# Editing a nanobody against a Phytophthora jacalin-type lectin

The target is a jacalin-type lectin domain-containing protein from Phytophthora.

Target sequence: MQSRAIAFMCQALVTLALVAHNAVALENGVVLSEVFGGPHGDKYSDMELISPGQEVHSVTIRSNERIDGVGLDVTDPAGTKSTFYHGGGGGDSNTLTLGVNEHITGIEVHWGKYYGHTRVKYICFTTSAGNTLSGGSQTDSVGKDTAPEGYQLGGFVGYAGNELDSVGAIWTSIAPVRA

Starting nanobody, numbered sequentially rather than by an antibody scheme: QVQLVESGGGSVQAGGSLRLSCAASGNTFFIQVMGWFRQAPGKEREGVAALKVRGGKTYYADSVKGRFTVSLDNAKNTVYLQMNSLKPEDTALYYCAADDIALVDFELRPKDFDYWGQGTQVTVSA

Modelled complex:
């Protein structure tokens, strides 16, 4: 596990990325970040699986020197449980379980070359309570995004295969959105 | 799903200008990148220009840099291609394309775009 100093720095970096969300996307309860990393692997998207108003229970990073995959455990408003997982089964699994009214509101992603292909090398998630989960190895190629007010991490988009090639956040409204 | 409708194609003499428009309709809330591709007779489809909806960063093929300008009207969900100093080799069917993934290290690759228009013909005579 990384030190408290790394977690604190990760949180501070995320809070600066609150600009330029599409107003139309905010009305529908869904906002996408940019996608950080490379275009290798297969395209994936949780866009058809997420539900504004869903409850998010935990986030998982599988990693060692790079990010093998990311996962999110959710329950939709109808009570259906799902795991959104992307990437491979390598690396070590680390999971952050969210508390009552705790939401993931920030993501920081680093990417770089791994065996000649651009891959996600480092991820840090930050919650509304200031908790963090991170994995992998930091690089000089850094991207960050922050959920709009009233939003939380609800899913992922990007490219993946046996490892995580790229990742972007789907921010979903914490409250359900009227049709 | 998402529908893309191009307009503004036509015939011009070399050195002339044209402005293409592409209106997006339907479920456009998640579009993150919009752009232009072209296909000349006997050639493969190639990227021309694109922009990221969030932040407005633009990308151009080397063959059109300095001559073509891509722009977006967010209120109308419409992307434009201003084509100046047109050459006969610009003759092609021009396609509007869009996608819901905007990589930070974006490239103009046809396989990365899920949504396509029907195309508008641009013909540049010598």
């Amino acid at each position: 596990m990384q030190s408290r100093a790394i977690a604190f720095m990760c949180q501070a970096l995320v809070t600066l990325a609150l600009v330029a969300h599409n107003a139309v996307a905010l009305e529908n309860g869904v906002v996408l970040s940019e996608v950080f990393g490379g275009p290798h692997g297969d395209k994936y998207s949780d866009m058809e699986l997420i539900s504004p108003g869903q409850e998010v229970h935990s986030v998982t990073i599988r990693s060692n020197e790079r990010i093998d995959g990311v996962g999110l455990d959710v329950t939709d408003p109808a009570g259906t449980k799902s795991t959104f997982y992307h990437g491979g089964g390598g690396g070590d699994s680390n999971t952050l379980t969210l508390g009552v009214n705790e939401h993931i509101t920030g993501i920081e992603v680093h990417w770089g070359k791994y065996y000649g292909h651009t891959r996600v090398k480092y991820i840090c998630f930050t919650t509304s309570a200031g908790n963090t989960l991170s994995g992998g190895s930091q690089t000089d190629s850094v991207g960050k995004d922050t959920a709009p007010e009233g939003y939380q991490l609800g899913g992922f988009v990007g490219y993946a295969g046996n490892e995580l090639d790229s990742v972007g956040a789907i921010w979903t409204s914490i409250a359900p959105v009227r049709a | 799903q998402v529908q893309l409708v191009e307009s503004g194609g036509g015939s011009v003499q070399a050195g002339g200008s044209l402005r293409l428009s592409c209106a997006a309709s339907g479920n456009t809330f998640f579009i993150q990148v919009m752009g232009w591709f072209r296909q000349a007779p006997g050639k493969e489809r190639e990227g021309v220009a694109a922009l990221k909806v969030r932040g407005g960063k633009t990308y151009y093929a080397d063959s059109v840099k300095g001559r073509f300008t891509v722009s977006l009207d967010n209120a109308k969900n419409t992307v434009y291609l201003q084509m100046n100093s047109l050459k006969p080799e610009d003759t092609a069917l021009y396609y509007c394309a869009a996608d819901d993934i905007a990589l930070v290290d974006f490239e103009l690759r046809p396989k990365d775009f899920d949504y396509w228009g029907q195309g508008t013909q641009v013909t540049v005579s010598a």

All structures and outcomes here come from computed predictions of the interface, not from measurements.

## D112G

The nanobody's D112, in CDR3, forms a hydrogen bond with target Y159. Replacing it with glycine leaves predicted binding about the same, so the starting design remains the parent. G112 has no stable contact with the target, which suggests that the hydrogen bond contributes little.

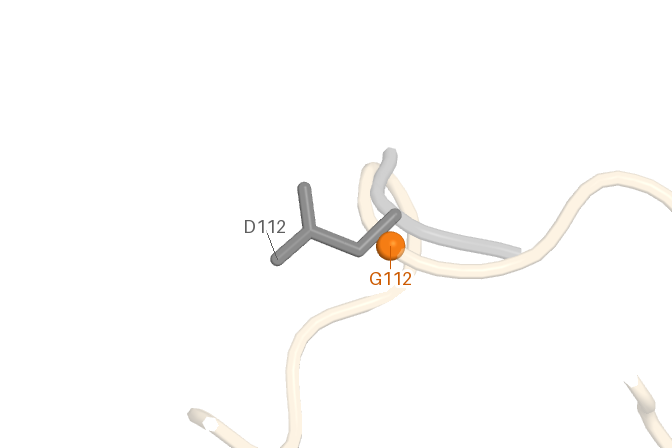
D112G, with the old binder laid onto the new pose, the old side chain gray and the new residue orange; target residues, blue in close-ups, are too distant to be drawn here. Throughout, dashed lines are the polar contacts of just the one model drawn; the text goes by what most predictions agree on, which may be fewer bonds.

## F30Y, D105E and F113L

F30 in CDR1 rests against target V30 and M47. In CDR3, D105 hydrogen-bonds to target W111, while F113 has no lasting target contact. Together, the edits are predicted to improve binding, and this design becomes the parent.

E105 keeps the hydrogen bond and also lies against W111. Y30 retains M47 but not V30, and L113 stays off the target. Nanobody R109 loses its packing against target P39, and D112 its bond to Y159. The longer glutamate may fit the tryptophan ring better, though its effect cannot be separated from the others.

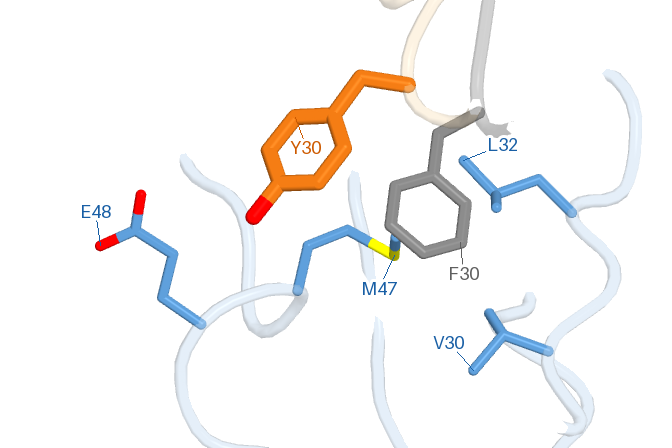
F30Y with target V30, L32, M47 and E48.

## D114Y

D114 in CDR3 forms a salt bridge with target K43. With tyrosine here, the design is expected to be a weaker binder, and the parent stays. Y114 only grazes the lysine, so the likely cost is trading a charge pair for a bulky ring that offers little in return.

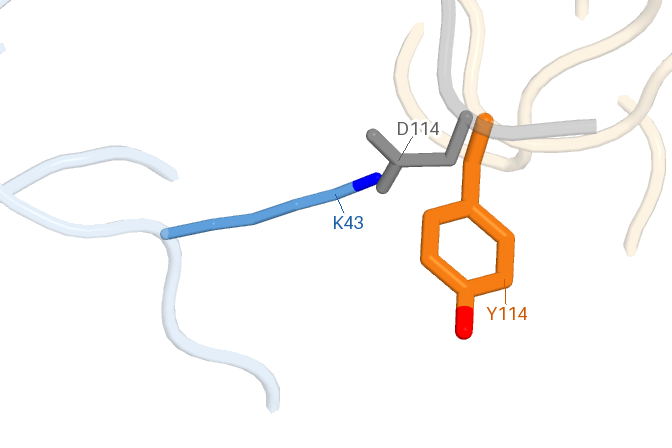
D114Y beside target K43.

## R54Y

R54 in CDR2 hydrogen-bonds to the backbone of target L32 and pairs with target D145. Tyrosine is predicted to impair binding and is not kept. Y54 gives up both interactions and leans on target V24 instead. That nonpolar contact apparently cannot replace what a long, positively charged hydrogen-bond donor provides.

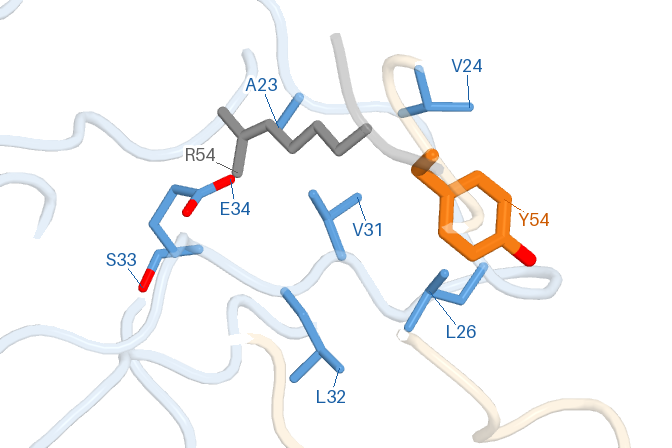
R54Y with target V24, L32 and neighboring residues.

## D99G, E105I and D112E

In CDR3, D99 makes a salt bridge with target K43, E105 bonds to and lies against target W111, and D112 brushes target P39. The edited design comes out behind in the prediction and is set aside.

The pose shifts. G99 loses K43, I105 touches W111 without a hydrogen bond, and E112 only skims P39 and Y159. Losing the polar interactions is a plausible cause, but no single edit can be blamed.

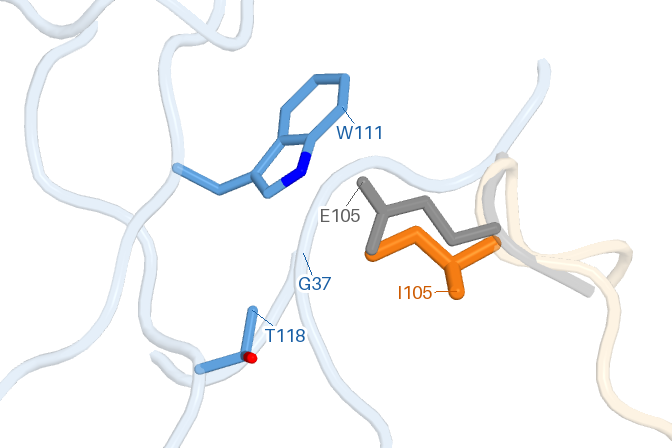
E105I with target G37, W111 and T118.

## A102M, L103I and D114E

These CDR3 edits affect A102, whose backbone hydrogen-bonds to that of target V35; L103, which covers target V35, G38 and P39; and D114, which pairs with target K43. The combination is expected to reduce affinity sharply, so the parent stands.

M102 keeps the backbone bond, E114 keeps the salt bridge, and I103 adds target G37. The pose shifts, however, and nanobody E105 no longer packs against W111, while Y30 and I101 gain contacts. These changes do not readily explain so large a drop.

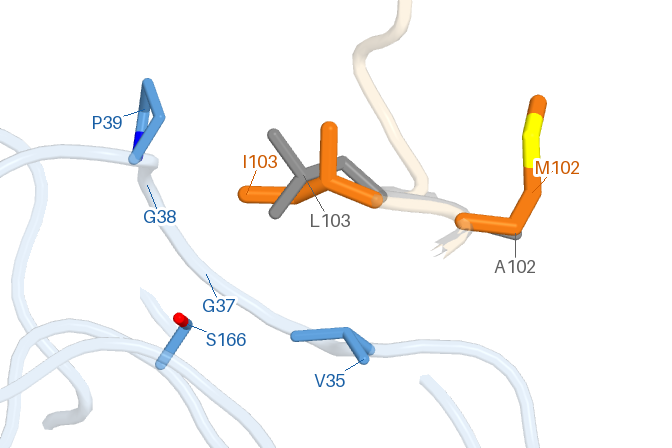
L103I and A102M with target V35, G37, G38, P39 and S166.

## F29Y, A102Y and V104F

F29 in CDR1 touches target N28. In CDR3, A102 and V104 both make backbone hydrogen bonds with target V35, and V104 also sits against target F36 and W111. The edits are predicted to diminish binding greatly and are dropped.

Y29 gains target V24 and a bond to the V30 backbone, and F104 adds target E34, but Y102 loses its backbone bond. The pose moves, and despite new contacts elsewhere, nanobody R54, D100 and E105 lose their polar links to target D145, K43 and W111, respectively. The added rings may crowd CDR3 out of position.

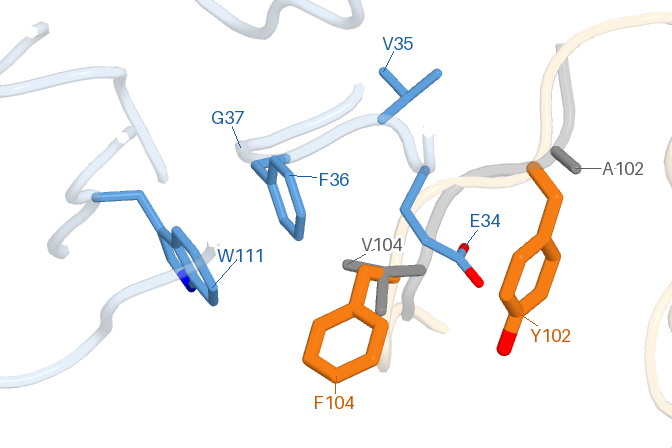
V104F and A102Y with target E34, V35, F36, G37 and W111.

## V104A

This edit shortens V104, the CDR3 residue that bonds to the target V35 backbone and contacts F36 and W111. It is predicted to boost binding and is carried into the new parent.

A104 keeps the backbone bond and F36, leaves W111 and touches target E34, while nanobody R54 picks up target V31. A smaller side chain probably lets the two backbones settle together more comfortably.

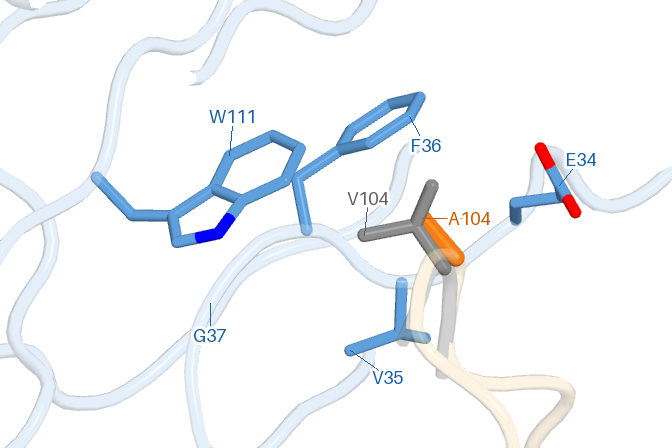
V104A with target E34, V35, F36, G37 and W111.

## A102K

A102 in CDR3 holds target V35 through its backbone. With lysine in its place, the design is expected to be a much weaker binder, so alanine stays.

K102 keeps that bond and gains a salt bridge with target E34. Meanwhile, nanobody R54 loses its contacts with target V31, L32 and D145. The new positive charge may repel or displace the arginine, so that a local gain comes at a larger cost nearby.

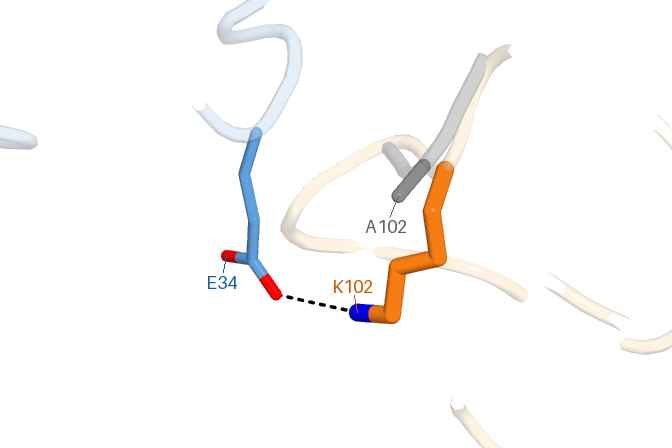
A102K beside target E34.

## A104M

A104 in CDR3 lies against target E34 and F36 and bonds to the V35 backbone. Methionine is expected to reduce affinity, and the parent is unchanged.

M104 preserves these contacts and reaches target W111, while nanobody R54 slips off target V31. Both valine and methionine touch W111 yet trail alanine in the predictions, suggesting that small size matters more here than extra contact.

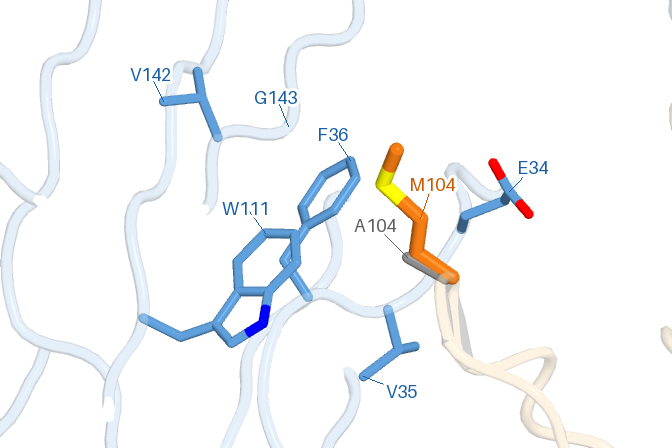
A104M with target E34, V35, F36, W111, V142 and G143.

## F29I, L103I and D112Q

F29 in CDR1 contacts target N28. In CDR3, L103 rests on target V35 and P39, and D112 grazes P39. This design falls behind the parent in the prediction and is not retained.

I29 adds target V30, I103 exchanges P39 for G37, G38 and Y159, and Q112 makes only glancing contact. Nanobody K52 and R54 lose packing against target E34 and V31, respectively. Isoleucine's branch near the backbone may suit position 103 poorly, but that edit is never tested alone.

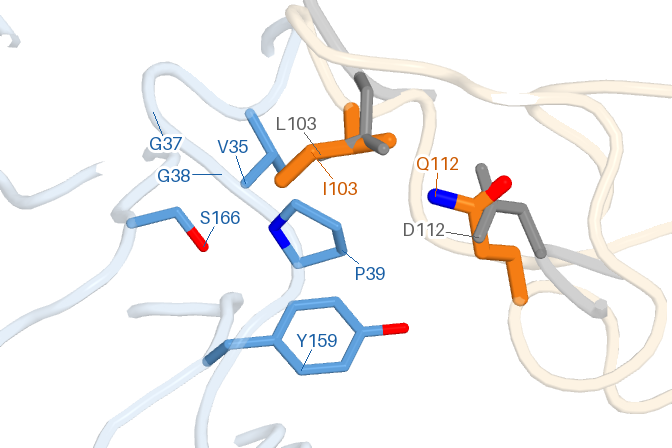
L103I and D112Q with target V35, G37, G38, P39, Y159 and S166.

## D100I, D112L and D114S

Three CDR3 aspartates change: D100 and D114, which both form salt bridges with target K43, and D112, which brushes target P39. The edits are expected to enhance affinity, and all three pass into the parent.

L112 packs against P39 and makes a backbone hydrogen bond with K43, and S114 also hydrogen-bonds to that lysine. I100 lightly touches target L32, S45, M47 and V157. Nanobody Y30 regains target V30, while some packing against target E34 and V31 disappears. With D99 still pairing with K43, the other acids may be dispensable when nonpolar contact and neutral hydrogen bonds replace them. The credit belongs to the set.

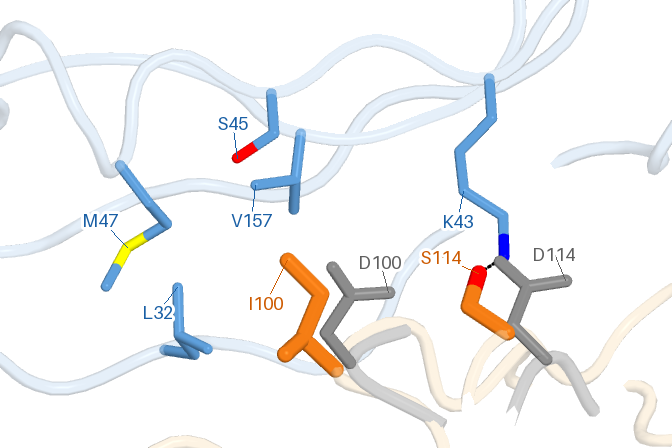
D100I and D114S with target L32, K43, S45, M47 and V157.

## F29S, Y30I and L103P

In CDR1, F29 touches target N28, and Y30 spans target N28, V30 and M47. L103 in CDR3 contacts target V35 and P39. The edits are predicted to impair binding and are discarded.

S29 has no stable contact, I30 meets target L32 and M47, and P103 lies on G38, P39 and Y159. Although some packing is gained elsewhere, nanobody A102 loses its backbone bond, K52 its salt bridge with target E34, and A104 its contact with F36. Proline may distort the loop, and removing the CDR1 rings could add to the cost.

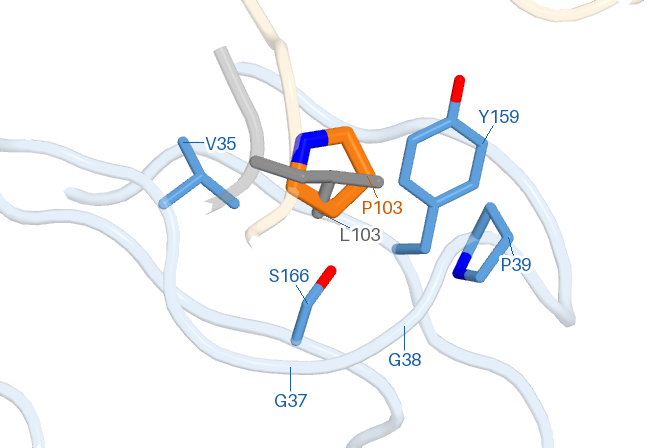
L103P with target V35, G37, G38, P39, Y159 and S166.

## R109F

R109 in CDR3 has only fleeting contact with target P39. Phenylalanine comes out about level in the prediction, and the parent keeps arginine. F109 does not engage the target, so the position seems peripheral. A new hydrogen bond from nanobody R54 to target H21 brings no evident benefit.

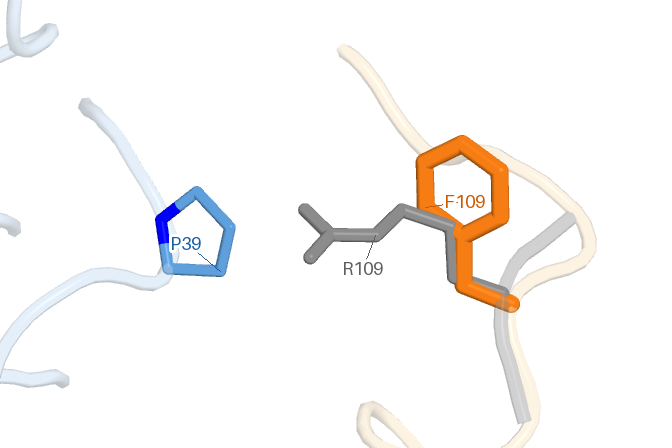
R109F near target P39.

## Y30R

Y30 in CDR1 lies across target N28, V30 and M47. Arginine makes little difference to predicted binding and is not adopted. R30 keeps M47 and forms a salt bridge with target E48, which may roughly offset the lost ring contacts.

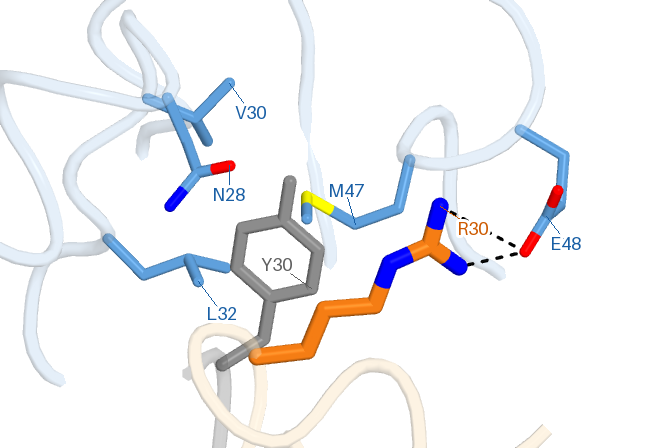
Y30R with target N28, V30, L32, M47 and E48.

## L112Y

L112 in CDR3 sits against target P39 and has a backbone hydrogen bond with K43. Tyrosine is predicted to diminish binding severely, so leucine remains.

Y112 still touches P39 but loses the hydrogen bond. Nanobody L103 and F106 gain contacts, but A104 leaves target F36 and E105 lets go of W111. The larger ring probably disturbs the seating of the rest of the loop.

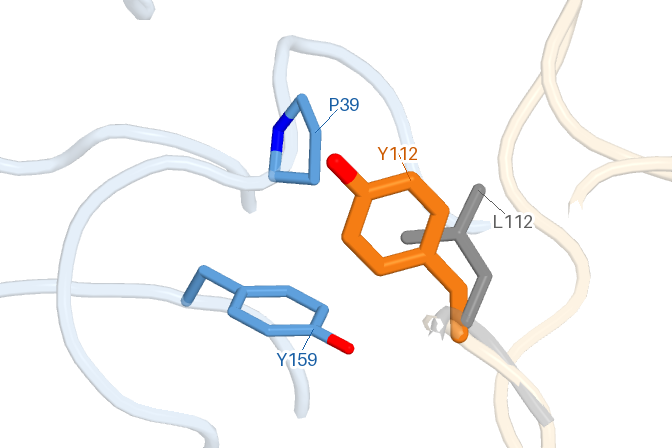
L112Y with target P39 and Y159.

## R54K, A102M and L103F

R54 in CDR2 engages the target L32 backbone and D145. In CDR3, A102 bonds to target V35, and L103 covers V35 and P39. Expected affinity is essentially unchanged by these edits, and the parent is kept.

K54 retains the L32 bond but not the salt bridge, M102 keeps its backbone bond, and F103 spreads onto target G37, G38, Y159 and S166 as well. Wider packing may balance the lost charge pair. Methionine at 102 is evidently tolerable in some combinations.

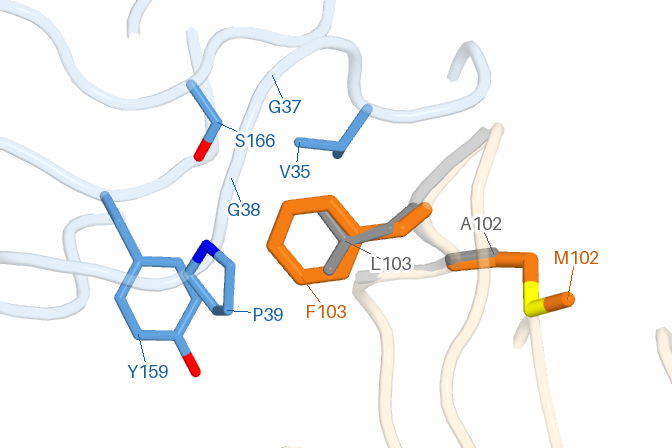
L103F and A102M with target V35, G37, G38, P39, Y159 and S166.

## The resulting design

The best design carries F30Y, D100I, V104A, D105E, D112L, F113L and D114S. It comes out far ahead of the starting nanobody in the prediction, and its interface is modelled with confidence.

Final sequence: QVQLVESGGGSVQAGGSLRLSCAASGNTFYIQVMGWFRQAPGKEREGVAALKVRGGKTYYADSVKGRFTVSLDNAKNTVYLQMNSLKPEDTALYYCAADIIALAEFELRPKLLSYWGQGTQVTVSA

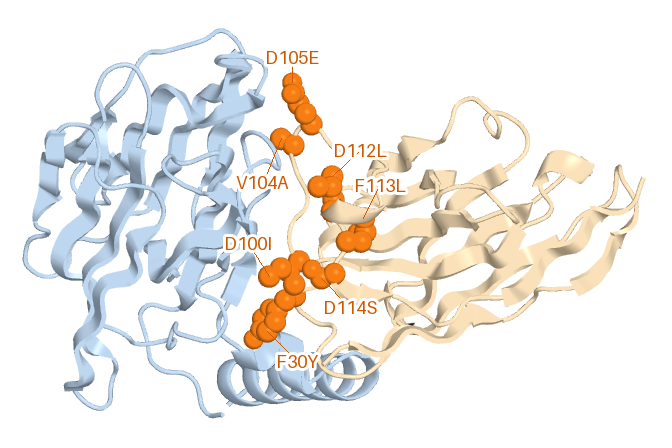
The final complex, with the target pale blue, the nanobody pale orange and side chains that differ from the start as orange spheres.

## What this target wants from a binder

The predictions favor a CDR3 whose backbone bonds to target V35 through positions 102 and 104. Alanine suits both, and at 104 it outperforms valine and methionine. Around this anchor, they favor nonpolar side chains: I101 against target V35, K43, G158 and Y159, L103 against V35 and P39, and L112 against P39.

The favored polar contacts join nanobody E105 to target W111, K52 to target E34, and R54 to the target L32 backbone and D145. At target K43, the acid D99 with a small hydrogen-bonding residue at 114 appears sufficient. In CDR1, the best design has aromatic residues at 29 and 30, although 30 also accepts arginine.

The predictions argue against lysine at 102, added bulk at 104, and tyrosine at 54, 112 or 114. Tyrosine at 102 and isoleucine or proline at 103 are also suspect, though seen only alongside other edits. Overall, they favor keeping CDR2 and CDR3 seated over adding a contact that unsettles either loop.